Interviewer: The target is diaminopimelate epimerase from Bacillaceae, possibly a single domain of it: MSEDYAFRFHIKDSYPIDKPETKEAVVFTKIKTKAGDILFEGDVRVHVTSIGIFPVVKDIASAVSNKSLRQLLTAEVKRYVRPHRNFL

The starting nanobody is: QVQLQESGGGLVQAGGSLRLSCAASGTSVSDLTVGWYRQAPGKERELVAGIFVSGFIFYADSVKSRFTISRDNAKNTVYLQMNSLKPEDTAVYYCAAIDERPTGGMYWGQGTQVTVSS

In silico complex, binder last:
């Protein structure tokens, strides 16, 4: 599934936003190919709510253009953020 | 496997200070997001402070300005400096870590008792 790509994530910041029970996490994101080429390096905002974790669609779309990679990035950043929920 | 060992708890009078230590082994503390939790009798465990790999720091409102979390990579240890202690700070304090490496998990220490007398 992610055999062609390597993902690295770090939470840089978190703060409440103007939506009920919602925190916005700022996640540094780096995507490399297996060959070591950097496809993306920057921030992806992720909304953390009582009912789920929702990466900001605009930030996913800005990071990568490939539809399959967008779906993979969405899944991978959610998987990364989920165990941090208690710290946010 | 990551292991965490808390120390530094004890009995202290209100207004006093304690420093808790969370010594990590199995990986560098620079790979860990570390949090301090506390649990008083009959209450749920609550996060009081955390330090992320990035250096981002969280404090609960109830301890803000009185507690300071820090990390010493050379000693592979995270500290919680607790000043101006109050009886309501009485609890077992636990450190917890998220291993930020790709195969990481979440780990807990055994806890250290802090008792603040009035």
């Amino acid at each position: 599934m992610s055999e062609d790509y390597a993902f690295r994530f770090h939470i840089k910041d978190s703060y409440p936003i103007d939506k009920p029970e919602t925190k916005e996490a700022v996640v540094f994101t780096k995507i490399k190919t297996k060959a070591g080429d950097i496809l993306f390096e920057g921030d992806v905002r992720v909304h953390v709510t009582s009912i789920g974790i929702f990466p900001v669609v605009k930030d996913i779309a800005s990071a990568v253009s490939n539809k399959s990679l967008r779906q993979l990035l969405t899944a991978e950043v959610k998987r990364y953020v989920r165990p941090h929920r208690n710290f946010l | 496997q990551v292991q965490l060992q808390e120390s530094g708890g004890g009995l202290v009078q209100a207004g006093g200070s304690l420093r808790l230590s969370c010594a990590a082994s199995g990986t560098s503390v620079s790979d860990l997001t570390v949090g301090w939790y506390r649990q008083a009798p009959g209450k749920e465990r609550e996060l009081v402070a955390g330090i992320f790999v990035s250096g981002f720091i969280f404090y609960a409102d109830s301890v803000k300005s009185r507690f300071t979390i820090s990390r010493d990579n050379a000693k592979n240890t995270v500290y919680l400096q607790m000043n101006s202690l109050k009886p309501e700070d009485t609890a077992v304090y636990y450190c917890a870590a998220i291993d930020e490496r790709p195969t990481g998990g979440m780990y807990w220490g055994q806890g250290t008792q802090v008792t603040v007398s009035s």

Designer: All the structures and binding effects discussed here are predicted by computation, not measured.

Interviewer: Is the F52→Y + E100→L variant predicted to bind less or more avidly than the starting nanobody?

Designer: Far less avidly. F52 in CDR2 nestles against the target's I11, H84, F87 and L88, while E100 in CDR3 hydrogen-bonds to its Y80 and H84. Tyrosine brings a hydroxyl into a largely nonpolar patch, and leucine cannot form those bonds. The variant has no reliable placement, and either edit could be responsible.

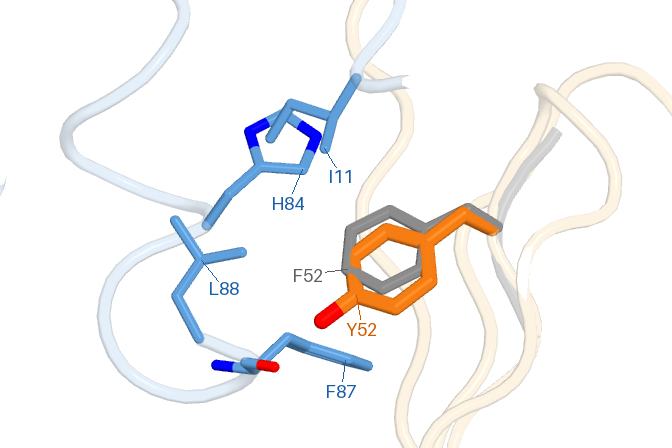
F52→Y is laid onto the earlier pose, with the old side chain gray, the new one orange, and target residues I11, H84, F87 and L88 blue. Dashes in these pictures mark polar contacts in a single prediction; a bond that most other predictions lack is treated as absent in the text.

Interviewer: Can T33→N + E100→M out-bind the parent sequence, the best design so far?

Designer: No, it is predicted to fall far short. T33 in CDR1 rests against target F87, and asparagine is a more polar neighbour for that ring. Methionine cannot replace the hydrogen bonds of the binder's E100. Both explanations are inferences, since the new contacts are uncertain.

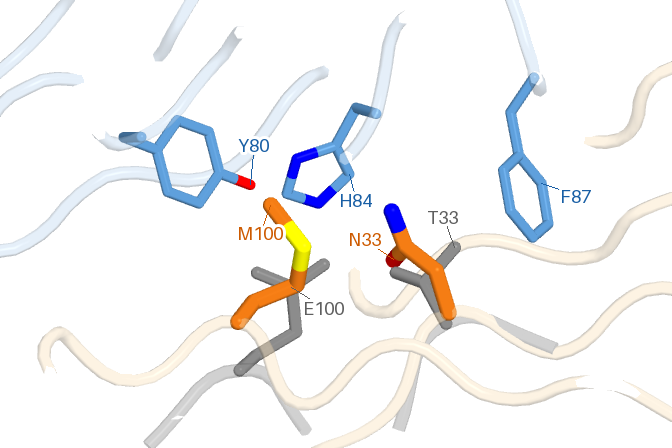
T33→N + E100→M is laid onto the earlier pose beside target residues Y80, H84 and F87.

Interviewer: Is the F58→W + I98→V variant a weaker or stronger partner?

Designer: Much weaker, the prediction suggests, with no dependable bound structure. The binder's F58 only grazes target F87, whereas its I98 lies against target H84 and F87. Tryptophan might crowd the edge of the site, or the shorter valine might leave a gap.

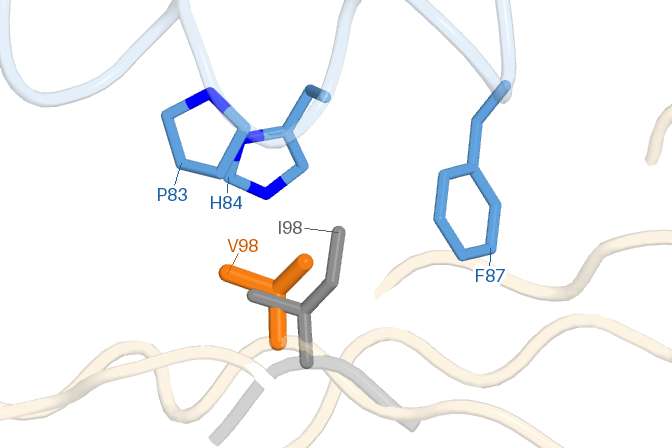
I98→V is shown with target residues P83, H84 and F87.

Interviewer: Does S54→F + A96→F bind less or more avidly?

Designer: About equally, as modelled, so the parent sequence stays. Position 54 trades a hydrogen bond to the target's I11 backbone for contact with its H10, K12 and F28. The binder's F96 and F58 now press against target F87, its I98 loses that ring, and its L47 reaches target N86. Gains and losses may cancel.

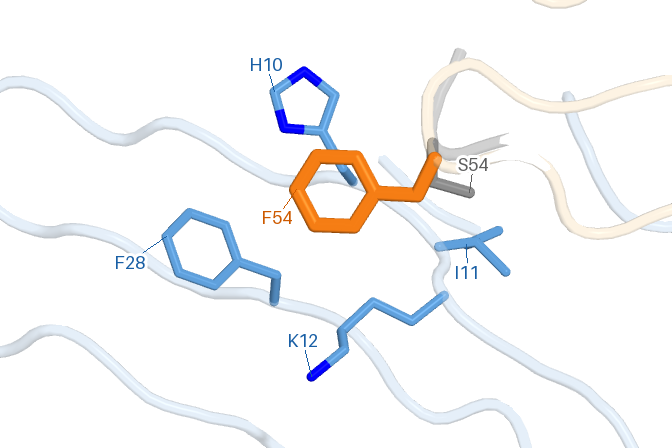
S54→F is shown with target residues H10, I11, K12 and F28.

Interviewer: Can F56→W out-bind the parent sequence?

Designer: No, its predicted binding falls short. F56 in CDR2 lies along the target strand carrying K12, D13 and S14. Tryptophan is still aromatic, but its larger ring system may fit that surface less well. Where the variant would sit is unclear.

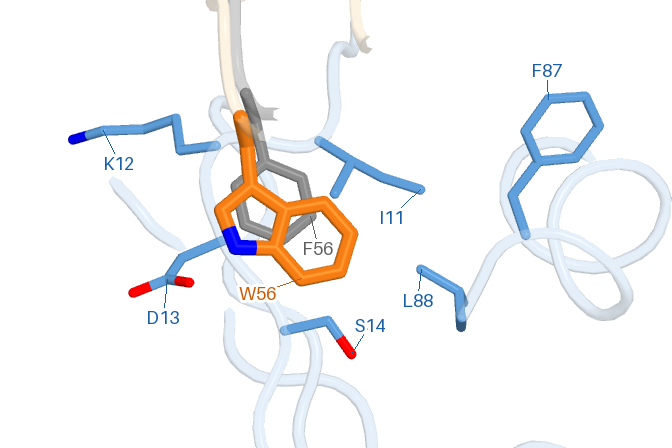
F56→W is shown with target residues I11 to S14, F87 and L88.

Interviewer: Does F56→Q + F58→M make a weaker or stronger partner?

Designer: A much weaker one, by prediction, and no convincing complex emerges. Both CDR2 rings give way to flexible chains. Losing the flat face against target K12, D13 and S14 is a plausible cost, though I cannot separate it from the edit beside target F87.

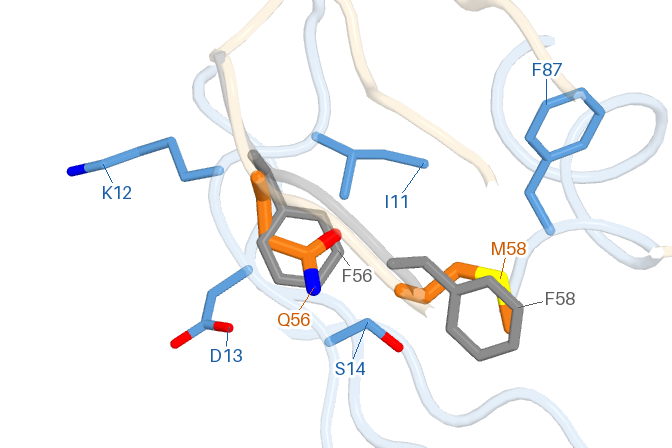
F56→Q + F58→M is shown with target residues I11 to S14 and F87.

Interviewer: Is V34→T + F58→N expected to bind less or more avidly?

Designer: Far more avidly, and it becomes the parent sequence. Where phenylalanine merely brushed target F87, the amide of N58 hydrogen-bonds to that residue's backbone. The binder's T33 also gains contact with target H84, and its I98 with target P83. Position 34 hardly meets the target before or after, so the new bond is the more visible explanation, but neither edit is tested alone.

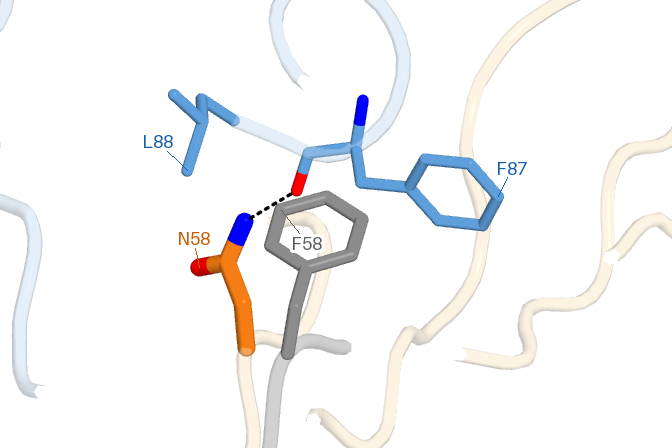
F58→N is shown with target residues F87 and L88.

Interviewer: Can E100→D + G104→D out-bind this new parent sequence?

Designer: Yes, it is predicted to, and both edits carry forward. The shorter D100 hydrogen-bonds to target H10 instead of Y80 and H84, and the binder's Y37 stops leaning on target N86. Position 104 has no lasting contact as either residue. These contacts don't readily explain the gain.

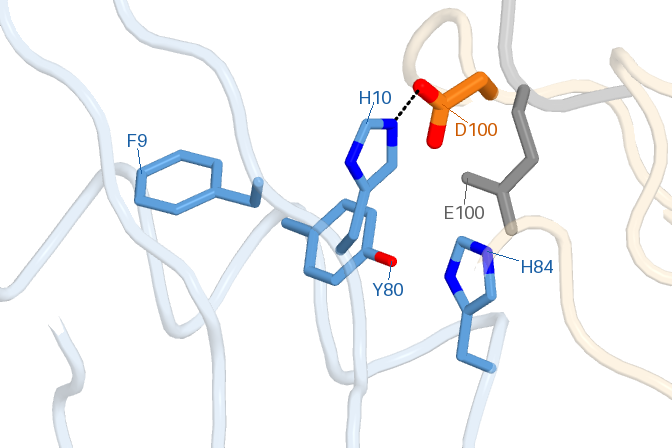
E100→D is shown with target residues F9, H10, Y80 and H84.

Interviewer: Is G35→D + N58→F a weaker or stronger partner?

Designer: Much weaker in the prediction, with no trustworthy binding geometry. Restoring phenylalanine removes the amide that bonds to the target's F87 backbone. Aspartate also adds bulk and charge where the binder's G35 skims that residue. Either could hurt.

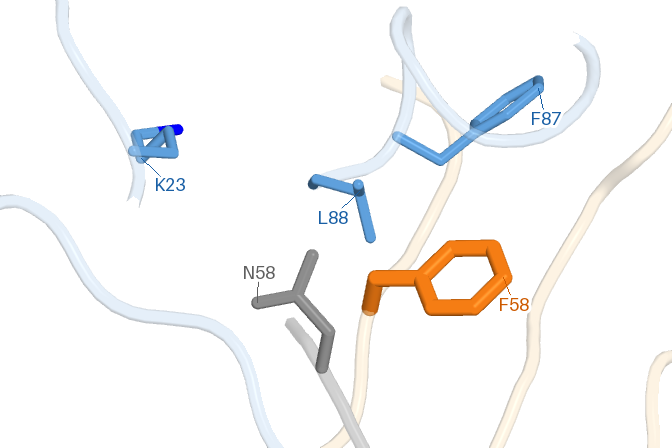
N58→F is shown with target residues K23, F87 and L88.

Interviewer: Does F52→L bind less or more avidly?

Designer: Far less avidly, as computed. Leucine still meets target I11, H84 and L88 but loses F87, and a new contact between the binder's F56 and target L88 does not compensate. Being hydrophobic seems insufficient here; the aromatic ring's shape and reach probably matter.

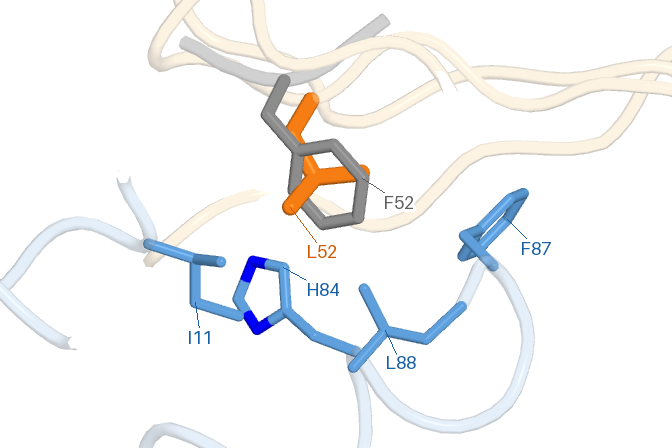
F52→L is shown with target residues I11, H84, F87 and L88.

Interviewer: Can A97→D out-bind the parent sequence?

Designer: No, it is expected to fall far short. A97, near the start of CDR3, has only a glancing contact with target F87. A carboxylate might be poorly solvated there or disturb the loop, but the variant cannot be placed well enough to tell.

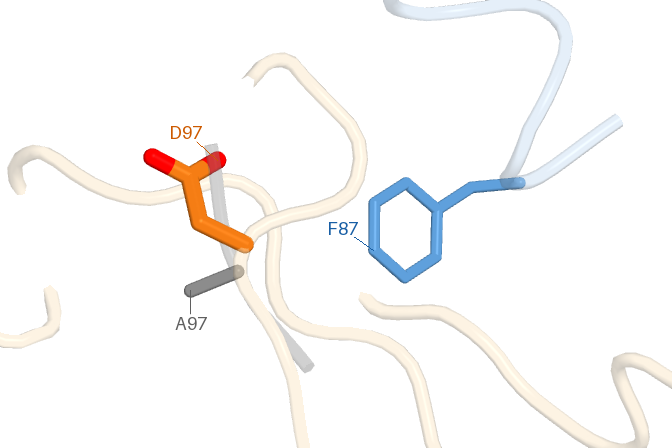
A97→D is laid onto the earlier pose beside target residue F87.

Interviewer: Is P102→N a weaker or stronger partner?

Designer: Stronger, the prediction suggests, so it becomes the parent sequence. Neither proline nor asparagine holds a steady contact with the target. Nearby, however, the binder's D100 gains a hydrogen bond and packing with target Y80, and its T103 settles against the same ring. Removing proline's backbone constraint may let CDR3 position those neighbours better.

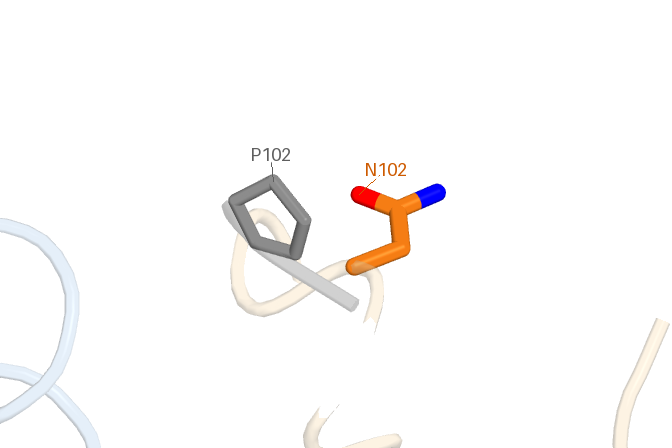
P102→N is shown, with no target residue close enough to be drawn.

Interviewer: Is S54→D predicted to bind less or more avidly?

Designer: Far less avidly. S54 touches target H10 and hydrogen-bonds to the target's I11 backbone, while aspartate only rests against target K12. Unlike serine's hydroxyl, a carboxylate cannot donate a hydrogen bond. Phenylalanine also gave up this bond, but its broader packing, or the accompanying A96→F, may have compensated.

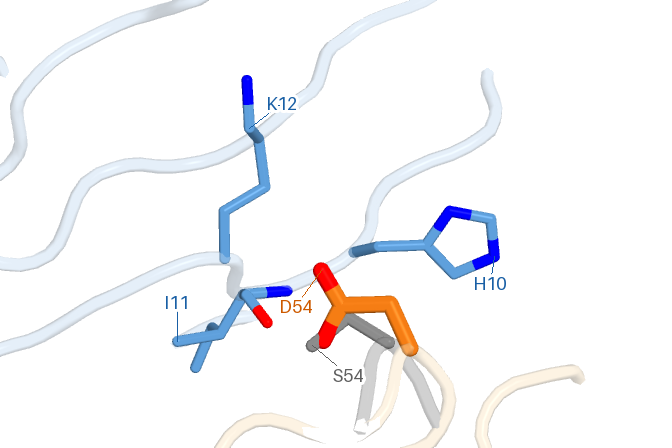
S54→D is shown with target residues H10, I11 and K12.

Interviewer: Can G35→R + A96→L out-bind the parent sequence?

Designer: No, its modelled binding is far weaker. Arginine reaches target F87, but leucine loses the contact A96 has with that ring. The binder's T33 loses both its hydrogen bond to target H84 and its contact with F87, and its Y37 no longer bonds to the target's N86 backbone. The added bulk may displace these neighbours.

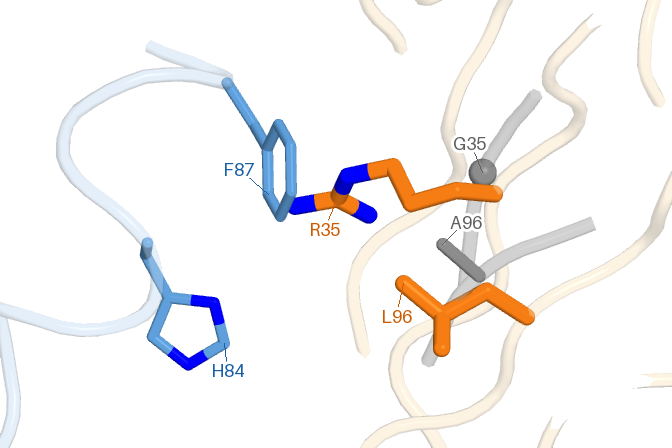
G35→R + A96→L is shown with target residues H84 and F87.

Interviewer: With N102 now in the binder, does F52→L make a weaker or stronger partner?

Designer: Again much weaker, by prediction. Phenylalanine spans target I11, H84, F87 and L88, whereas leucine now retains only I11. The same outcome in both backgrounds strengthens the case for the ring.

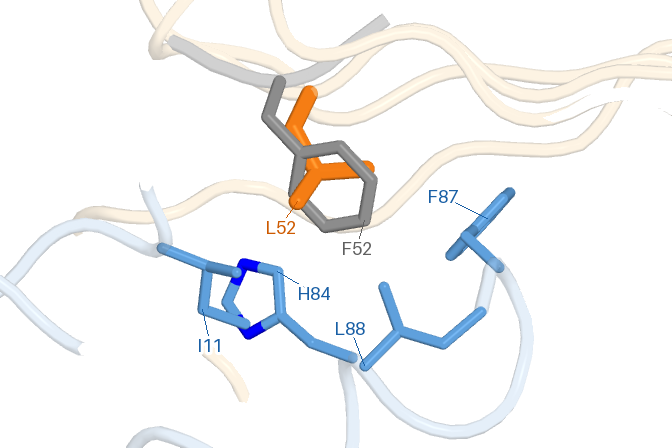
F52→L is shown beside target residues I11, H84, F87 and L88.

Interviewer: Does T34→W bind less or more avidly?

Designer: Less avidly, as modelled. Despite its size, tryptophan only brushes target F87, as threonine does. The binder's Y37 gains contact with that ring, but its R101 comes close to target R8. Repulsion between those positive charges may contribute.

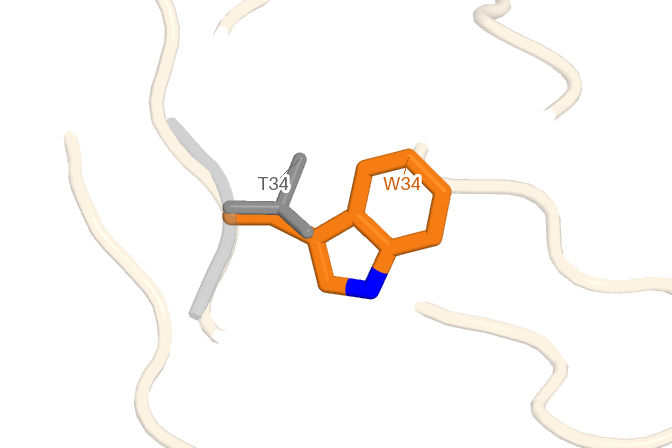
T34→W is shown, with no target residue near enough to be drawn.

Interviewer: Can G35→Q + F56→R out-bind the parent sequence?

Designer: No, it is predicted to fall far short, and the nanobody sits differently. Position 35 moves from beside target F87 to hydrogen-bond with the target's I11 backbone. Position 56 exchanges its packing along target K12 to S14 for a salt bridge with D13 and contact with Y15. Attractive new contacts apparently do not repay the loss of the earlier arrangement.

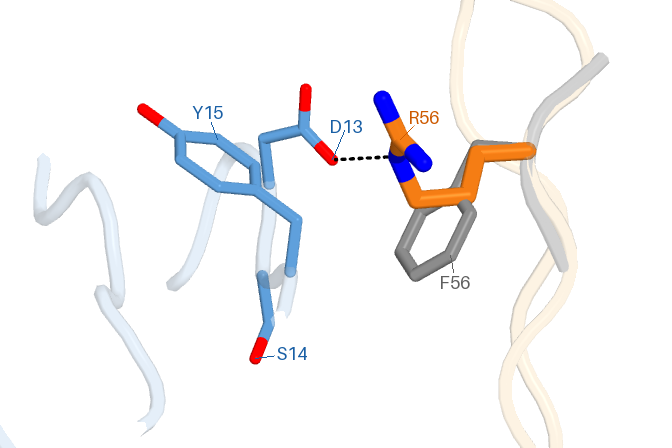
F56→R is shown with target residues D13, S14 and Y15, with the old binder laid onto the new pose.

Interviewer: Is T33→D + F56→D a weaker or stronger partner?

Designer: Much weaker, the prediction indicates, with no settled bound structure. The binder's T33 hydrogen-bonds to target H84 and lies against both it and F87, a role suited to threonine's hydroxyl and methyl groups. Aspartate puts a charge there, while the other edit removes the ring covering target K12 to S14. Either could be costly.

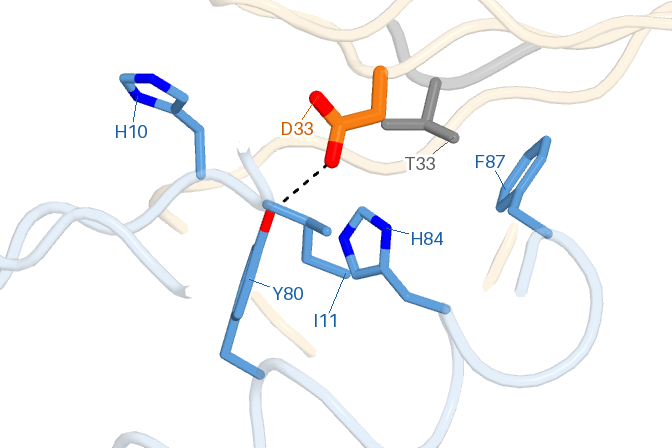
T33→D is shown with target residues H10, I11, Y80, H84 and F87.

Interviewer: Which design is best overall?

Designer: The one carrying V34→T + F58→N + E100→D + P102→N + G104→D. Its interface is modelled with confidence, and it is predicted to bind far better than the starting nanobody: QVQLQESGGGLVQAGGSLRLSCAASGTSVSDLTTGWYRQAPGKERELVAGIFVSGFINYADSVKSRFTISRDNAKNTVYLQMNSLKPEDTAVYYCAAIDDRNTDGMYWGQGTQVTVSS

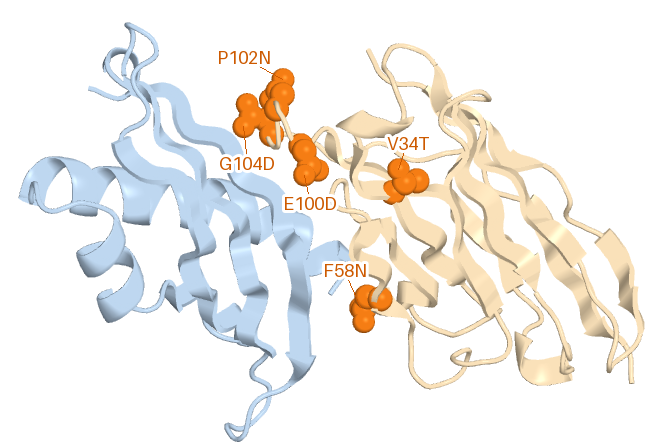
The whole final complex shows the target in pale blue, the binder in pale orange, and side chains that differ from the start as orange spheres.

Interviewer: What does this target want from a binder?

Designer: The predictions favor a close, mostly nonpolar fit around target F87, supplied by the binder's T33, L47, F52, A96, I98 and M106. The clearest preference is for phenylalanine at 52. Along the target strand from H10 to S14, they favor phenylalanine at 56 and a small hydrogen-bonding serine at 54, although a ring at 54 is tolerated alongside A96→F.

Polar side chains border that core. The binder's N58 and Y37 bond to the target backbone at F87 and N86 respectively, its T33 to target H84, and its D100 to target Y80 and H84. Asparagine is favored over proline at 102, probably because it helps CDR3 meet target Y80.

The predictions argue against leucine at 52, aspartate at 54 or 97, and tryptophan at 34 or 56. Replacing glycine at 35, making 56 polar or making 100 nonpolar also looks unfavorable, though that evidence comes only from paired edits.